The starting design is a 121-residue nanobody directed at a class I SAM-dependent methyltransferase from Hyphomicrobiales, possibly a single domain of that enzyme. It presses CDR1 and CDR3 against a largely hydrophobic patch, with CDR2 at the edge. Every structure and outcome here reflects a computer model's view of the interface, and none comes from an experiment.

Target: MGLTDFAGLHILEIGPLEAAHTYRLEQMGAASVTCVEASAEAWLKCLVVKELLGLNRSKFLLGDAMGFLEAELRRFDVVFCSGVLYHMSDPIRLIRAIAGASDRCFVWTHVYHPDRHPVPFEASSVEREGVTFDYWTHRYGSKEALHWGGIDPTAAWLTKEDVLRAFSACGLSAVNFIEDQANHPNGPAIMFTASRP

Starting design: DVQLQESGGGSVQAGGSLTLSCTASGLMYFLYSMGWYRQAPGKERELIATITSRGSTKYKDSVQGRFIITRDNTGDNTKSTVTLQMNRLKPEDTAVYYCNTHNHLFNRDTWGQGTRVTVSS

Predicted starting complex, target first:
Amino acid sequence: MGLTDFAGLHILEIGPLEAAHTYRLEQMGAASVTCVEASAEAWLKCLVVKELLGLNRSKFLLGDAMGFLEAELRRFDVVFCSGVLYHMSDPIRLIRAIAGASDRCFVWTHVYHPDRHPVPFEASSVEREGVTFDYWTHRYGSKEALHWGGIDPTAAWLTKEDVLRAFSACGLSAVNFIEDQANHPNGPAIMFTASRP
Amino acid sequence: DVQLQESGGGSVQAGGSLTLSCTASGLMYFLYSMGWYRQAPGKERELIATITSRGSTKYKDSVQGRFIITRDNTGDNTKSTVTLQMNRLKPEDTAVYYCNTHNHLFNRDTWGQGTRVTVSS
Repeated sequence: MGLTDFAGLHILEIGPLEAAHTYRLEQMGAASVTCVEASAEAWLKCLVVKELLGLNRSKFLLGDAMGFLEAELRRFDVVFCSGVLYHMSDPIRLIRAIAGASDRCFVWTHVYHPDRHPVPFEASSVEREGVTFDYWTHRYGSKEALHWGGIDPTAAWLTKEDVLRAFSACGLSAVNFIEDQANHPNGPAIMFTASRP
Repeated sequence: DVQLQESGGGSVQAGGSLTLSCTASGLMYFLYSMGWYRQAPGKERELIATITSRGSTKYKDSVQGRFIITRDNTGDNTKSTVTLQMNRLKPEDTAVYYCNTHNHLFNRDTWGQGTRVTVSS
């Protein structure tokens, strides 16, 4: 019964992380799951899981999620973006790309909070989608940068408010907020869904 | 669709306790909140308590402190059981109680059959 929640749907999963959610999406009836992973190490783990669990409706692509989305003309019924946004040097560009690919998404991300930040951040203002946002940028060590597949070892975190403003500015303004994890061990995080009204 | 299995209703004297249980199968647990609603005769169905996959709870003011909702996710997260412990029951708690799941991605609610709770004075 719950195994039909995704029946017939075409799903994009950005950063599939060991394919645990990918397995569940197939079990719940997804017609296809396209997964884009920037880390070669994580991607190889996904391929092992695909073989062990027989994930025949899932495809795991090694690559830059931004480049994939900007080149991809196909739309998806749902985009899953869990654990990715806070690793991006330009998170709002990714949000725009997600909104161009689907009318509905699930998001989990760390957010910047002035009282709880796990690393030093540098602030800057950017204008995207006609709106001003604050980027809270930090630099990875060289090993972390290689793991996340980026050539620029920086990531910009957004406040909770700016994450939601960015999705709204990109057209995914109908938000179902699931959880605020203010005390997450690796820094504050939020979980929500966003859709086009 | 999610399948819901409810149990635990019945009759009790005022001041007594009852425990309601509901098991949902087929979940990607983090997408779903679970909860309990009730409907007294001639009244609209009202939310009593909800619990997220991570254990965050919310209660209607009239039951806060008397009712306790808990949730256990089992079977590699394909089953979730929600329990409503109802203490110090009052005659105004008499109603049909419904288990609910809410899918946050599609805004879809699934309802149990309902189980009757009767509190005698």

Residues are numbered sequentially along each chain, without an antibody numbering scheme. The binder's F30, L31, L105 and F106 cover a surface formed by the target's loop residue F6 and strand residues such as V78, F80 and its own F106. The binder's M28 rests on a helix, while polar contacts reach the target's D5, N176 and E179. Each design modifies the incumbent, the best so far, and swaps always name binder residues.

The first design combines F106->R and R108->L in CDR3. The phenylalanine lies against the target's F6, L9, V78 and R104, and the arginine forms a salt bridge with D5. The modelled interaction gets far weaker, with no reliable placement of the binder. A charge on a greasy surface and a lost ion pair could each be responsible.

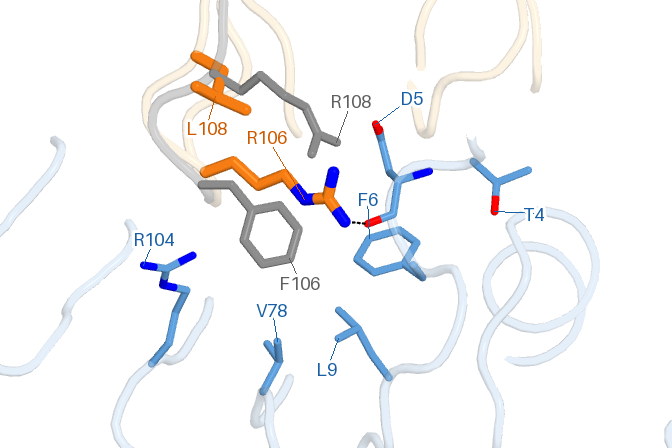
F106->R and R108->L near the target's D5, F6, L9 and R104, with old side chains gray, new ones orange and target residues blue. In every panel, a dashed line is a polar contact in that particular model; only those that persist from model to model count as bonds in the text.

Next come L105->N and F106->W. The leucine touches the target's F6, V78, F80, R104 and T193, and its backbone hydrogen-bonds to R104; the phenylalanine sits alongside. This design is predicted to bind much more weakly and finds no dependable pose. Asparagine may be too polar here, or tryptophan too large.

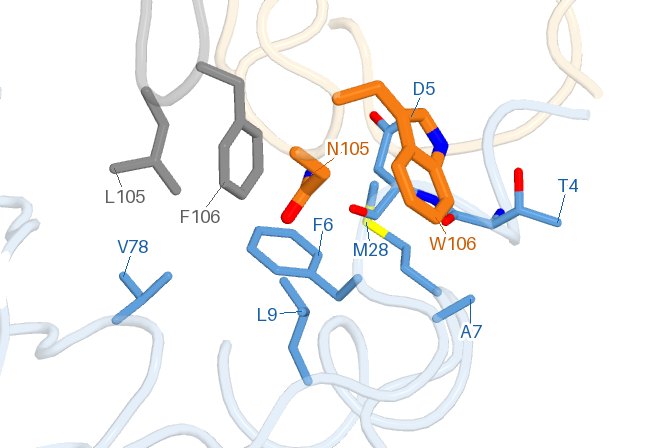
L105->N and F106->W, overlaid on the earlier pose, near the target's F6, L9 and V78.

F30->L alters a CDR1 ring that contacts the target's H21, F80, F106 and M191. The swap is predicted to be harmful, and the pose becomes uncertain. Leucine is still hydrophobic, so this aromatic-rich site probably favors the ring's size and flat shape.

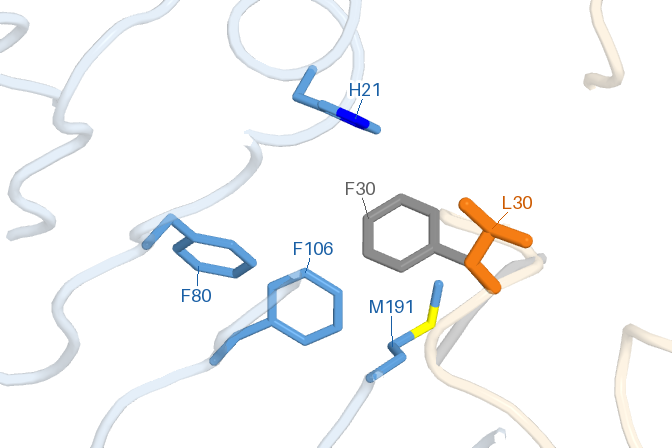
F30->L beside the target's H21, F80, F106 and M191.

Y29->S changes a CDR1 residue with no consistent target contact, while N107->Q lengthens a CDR3 amide that hydrogen-bonds to the target's N176. The modelled interaction gets stronger, and this design becomes the incumbent. Q107 keeps the bond and also nestles against N176, whereas S29 stays clear of the target. Elsewhere the binder's D1 and T78 gain contacts, while Q3 and H104 lose some. The longer amide may fit better, but either swap could supply the gain.

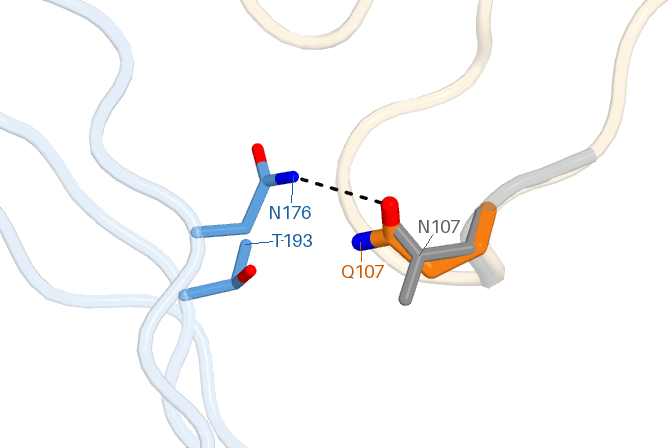
N107->Q with the target's N176 and T193.

G26->V adds a side chain where CDR1 only grazes the target's G2, L3, R24 and M28. Predicted binding is about the same, so the incumbent stays. Valine meets G2 and L3, and nearby residues gain contacts, but the binder's M28 leaves the target's H21 and R24. These shifts may cancel.

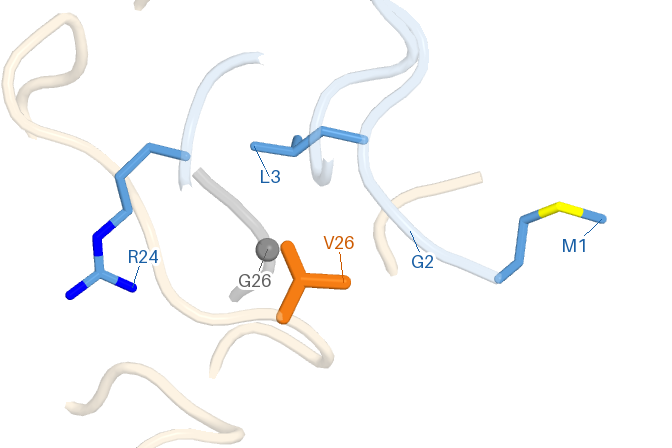
G26->V near the target's M1, G2, L3 and R24.

The next design pairs L27->M, at a residue that brushes the target's R24 and M28, with F106->Y, at the ring against F6, L9, V78 and R104. Much weaker binding is predicted, without a trustworthy pose. Tyrosine's hydroxyl may be hard to bury, though the methionine cannot be cleared of blame.

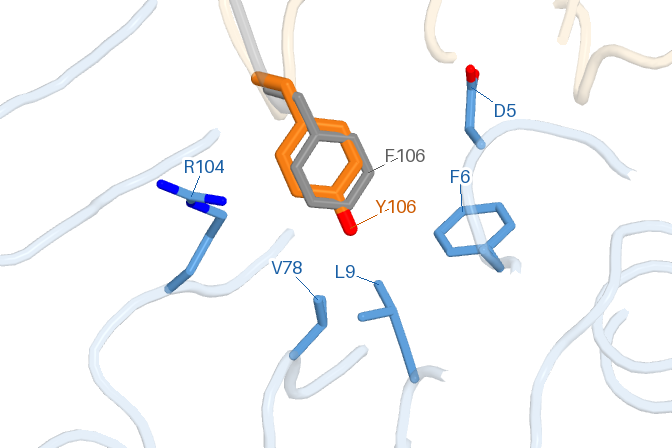
F106->Y among the target's D5, F6, L9, V78 and R104.

G26->T revisits the lightly touching glycine, and S56->G removes a CDR2 hydroxyl that hydrogen-bonds to the target's E179. The pair is predicted to be harmless, though no improvement, and is not kept. Threonine contacts the target's L3, while G56 hardly reaches E179. Either the bond matters little or the new contact offsets its loss.

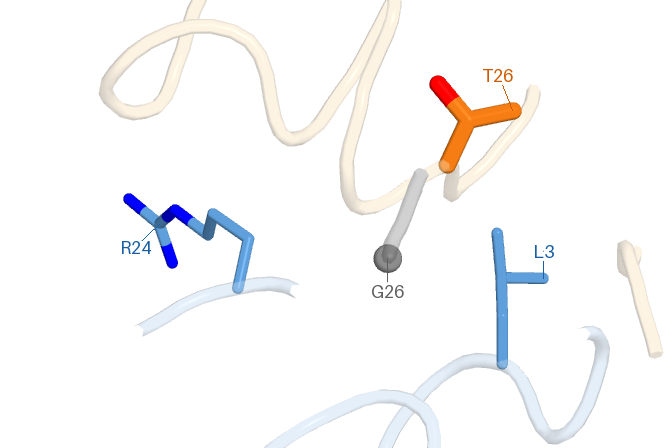
G26->T beside the target's L3 and R24.

M28->L replaces a methionine touching the target's F6 and helix residues H21, R24, L25 and M28. The modelled interaction holds roughly steady, and the incumbent stands. Leucine loses F6 but keeps the helix contacts, suggesting that either hydrophobic side chain serves.

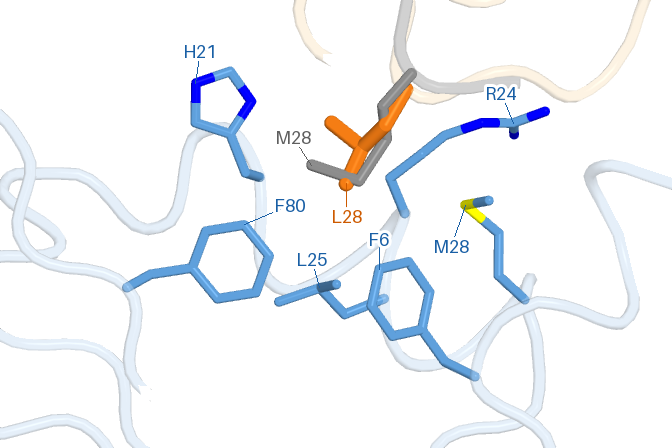
M28->L against the target's F6, H21, R24, L25 and M28.

L105->I changes the leucine on the target's F6, V78, R104 and T193, and R108->Q neutralizes the partner of D5. Together they are predicted to be harmful. Isoleucine keeps the backbone bond and touches F6, V78 and F80, but no longer rests on R104 or T193. Glutamine makes no lasting contact. The altered branching, the missing salt bridge or both may explain the decline.

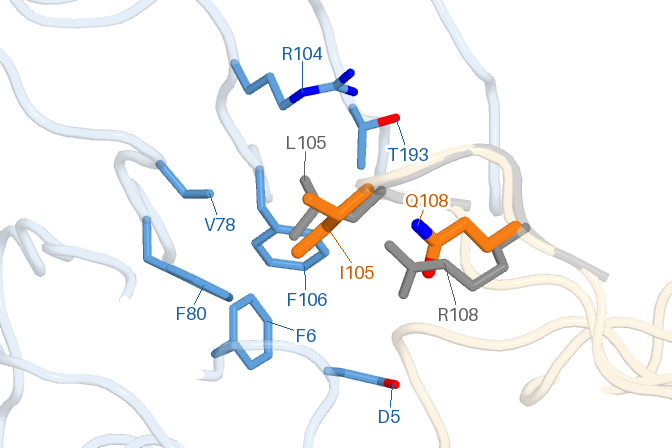
L105->I and R108->Q with the target's D5, F6, V78, F80, R104 and T193.

In CDR2, T52->Y enlarges a residue that hydrogen-bonds to the target's E179. The modelled interaction gets weaker. Tyrosine only skims I178 and E179, probably because its hydroxyl sits too far out to replace threonine's. A new contact between the binder's D76 and the target's R24 does not compensate.

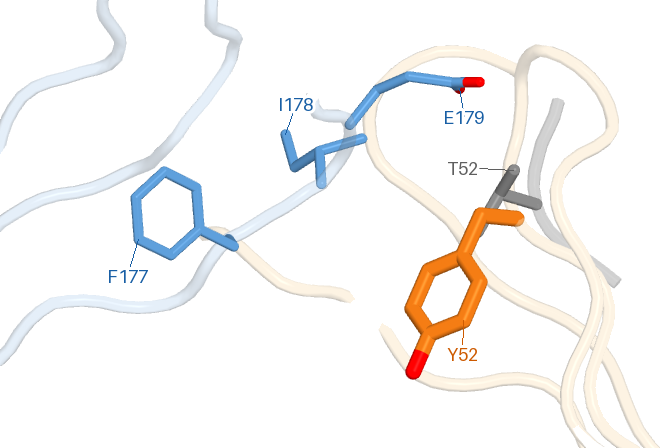
T52->Y beside the target's F177, I178 and E179.

S56->W and R108->Y put aromatics in place of the hydrogen bond to the target's E179 and the salt bridge to D5. The design is predicted to bind far more weakly, and its position is unresolved. Bulky rings may suit these acidic edges poorly.

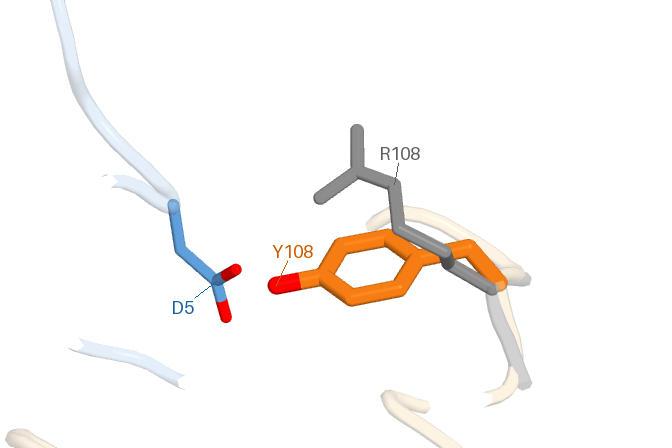
R108->Y, overlaid on the earlier pose, near the target's D5.

Another design joins R54->W, at a CDR2 arginine leaning on the target's E179, with R108->Y, at the partner of D5. Predicted binding falls sharply, and no convincing pose emerges. Sharing R108->Y with the previous design makes that swap a suspect, though it is never tried alone.

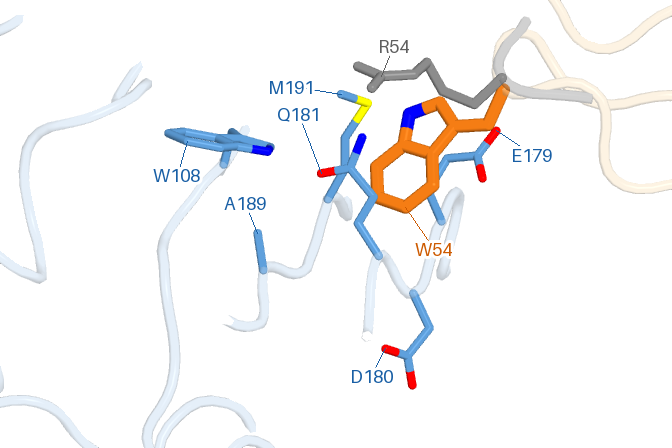
R54->W, overlaid on the earlier pose, near the target's W108, E179, D180 and Q181.

R54->G removes the side chain resting on the target's E179 altogether. The swap is predicted to be helpful and gives a new incumbent. Glycine makes only slight contact with E179, and the binder's D1 loses its bond to the target's T4, so the contacts do not explain the gain. Less bulk or a more flexible backbone may let CDR2 settle.

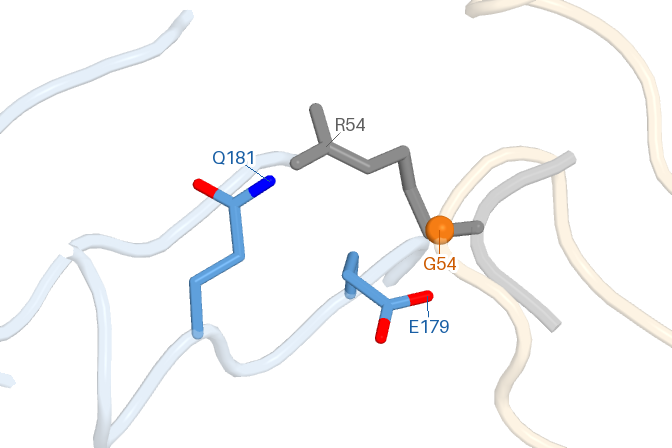
R54->G near the target's E179 and Q181.

G26->V returns, at the glycine now grazing the target's M1, G2 and M28, together with Y32->H, at a tyrosine hydrogen-bonded to D5. This design is predicted to bind more tightly and takes over as incumbent. Valine contacts the target's G2 and L3, while histidine keeps the D5 bond and also meets L3. CDR1 rearranges: S29 and F30 gain helix contacts as the binder's M28 loses several. Valine alone made little difference earlier, which points to histidine or the combination, although the background has since changed.

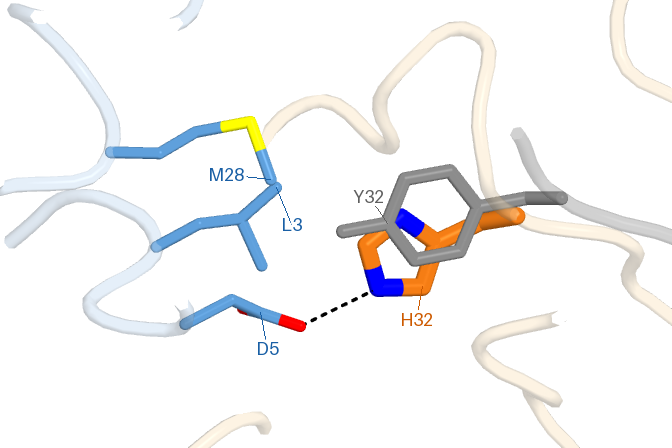
Y32->H with the target's L3, D5 and M28.

F106->Q is made alone, at the ring now touching the target's D5, F6, L9 and R104. The modelled interaction gets far weaker. Glutamine hydrogen-bonds to the backbone of D5 but abandons F6, L9 and R104, and the neighboring L105 loses its hold on R104. A polar bond apparently cannot replace the hydrophobic contact that seats CDR3.

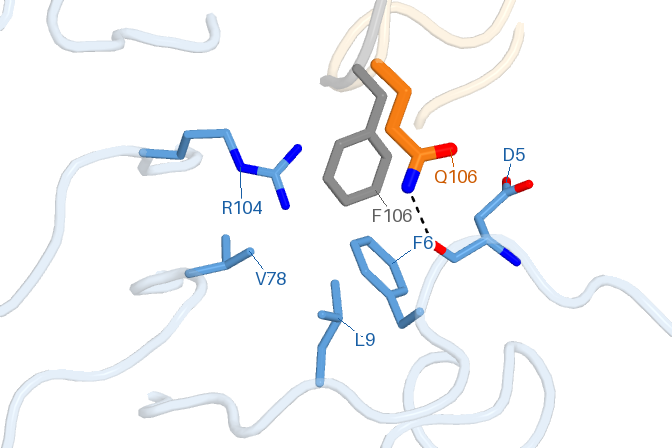
F106->Q among the target's D5, F6, L9, V78 and R104.

L31->Y changes a leucine lying on the target's F6, F80 and F106, and S33->T changes a serine with no regular contact. Weaker binding is predicted. Tyrosine keeps those partners and adds a hydrogen bond to D5, while threonine just reaches I178. Despite other added contacts, the binder's F30, H32 and T52 lose touch with the target's R24, L3 and E179 respectively. The extra bulk may displace these neighbors.

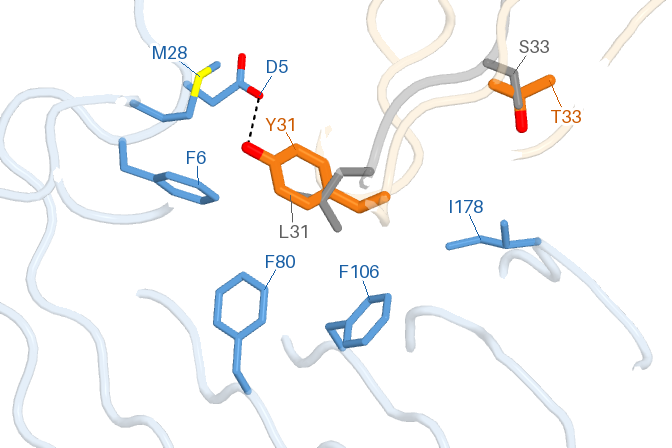
L31->Y and S33->T with the target's D5, F6, F80, F106 and I178.

The best design overall carries G26->V, Y29->S, Y32->H, R54->G and N107->Q. It is predicted to bind far more tightly than the start, with moderate confidence in the modelled interface.

Final design: DVQLQESGGGSVQAGGSLTLSCTASVLMSFLHSMGWYRQAPGKERELIATITSGGSTKYKDSVQGRFIITRDNTGDNTKSTVTLQMNRLKPEDTAVYYCNTHNHLFQRDTWGQGTRVTVSS

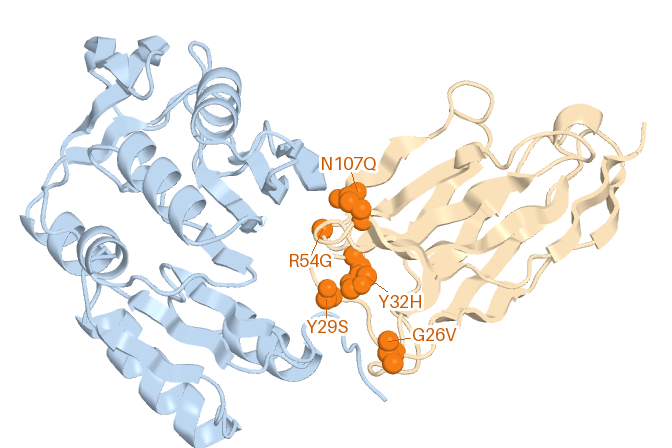
The final complex, with the target pale blue, the binder pale orange and side chains that differ from the start as orange spheres.

Against this target, the predictions favor a hydrophobic center made of the binder's F30, L31, L105 and F106, covering the target's F6 and adjoining strands. The phenylalanines at 30 and 106 have the clearest support, since single swaps at each weaken modelled binding. The evidence for the leucines comes from paired swaps. Backbone bonds from the binder's H104 and L105 to the target's T193 and R104 help position CDR3.

Around that center, the predictions favor modestly sized side chains: valine at 26 with histidine at 32 near the target's L3 and D5, serine at 29 with glutamine at 107, and threonine at 52 and glycine at 54 beside E179. Position 28 accepts methionine or leucine. Keeping R108 is prudent, as every design replacing it fares worse, although it is never changed alone and its salt bridge is not among the final contacts. The changes to avoid are polar or enlarged side chains in the hydrophobic center and large aromatics in CDR2.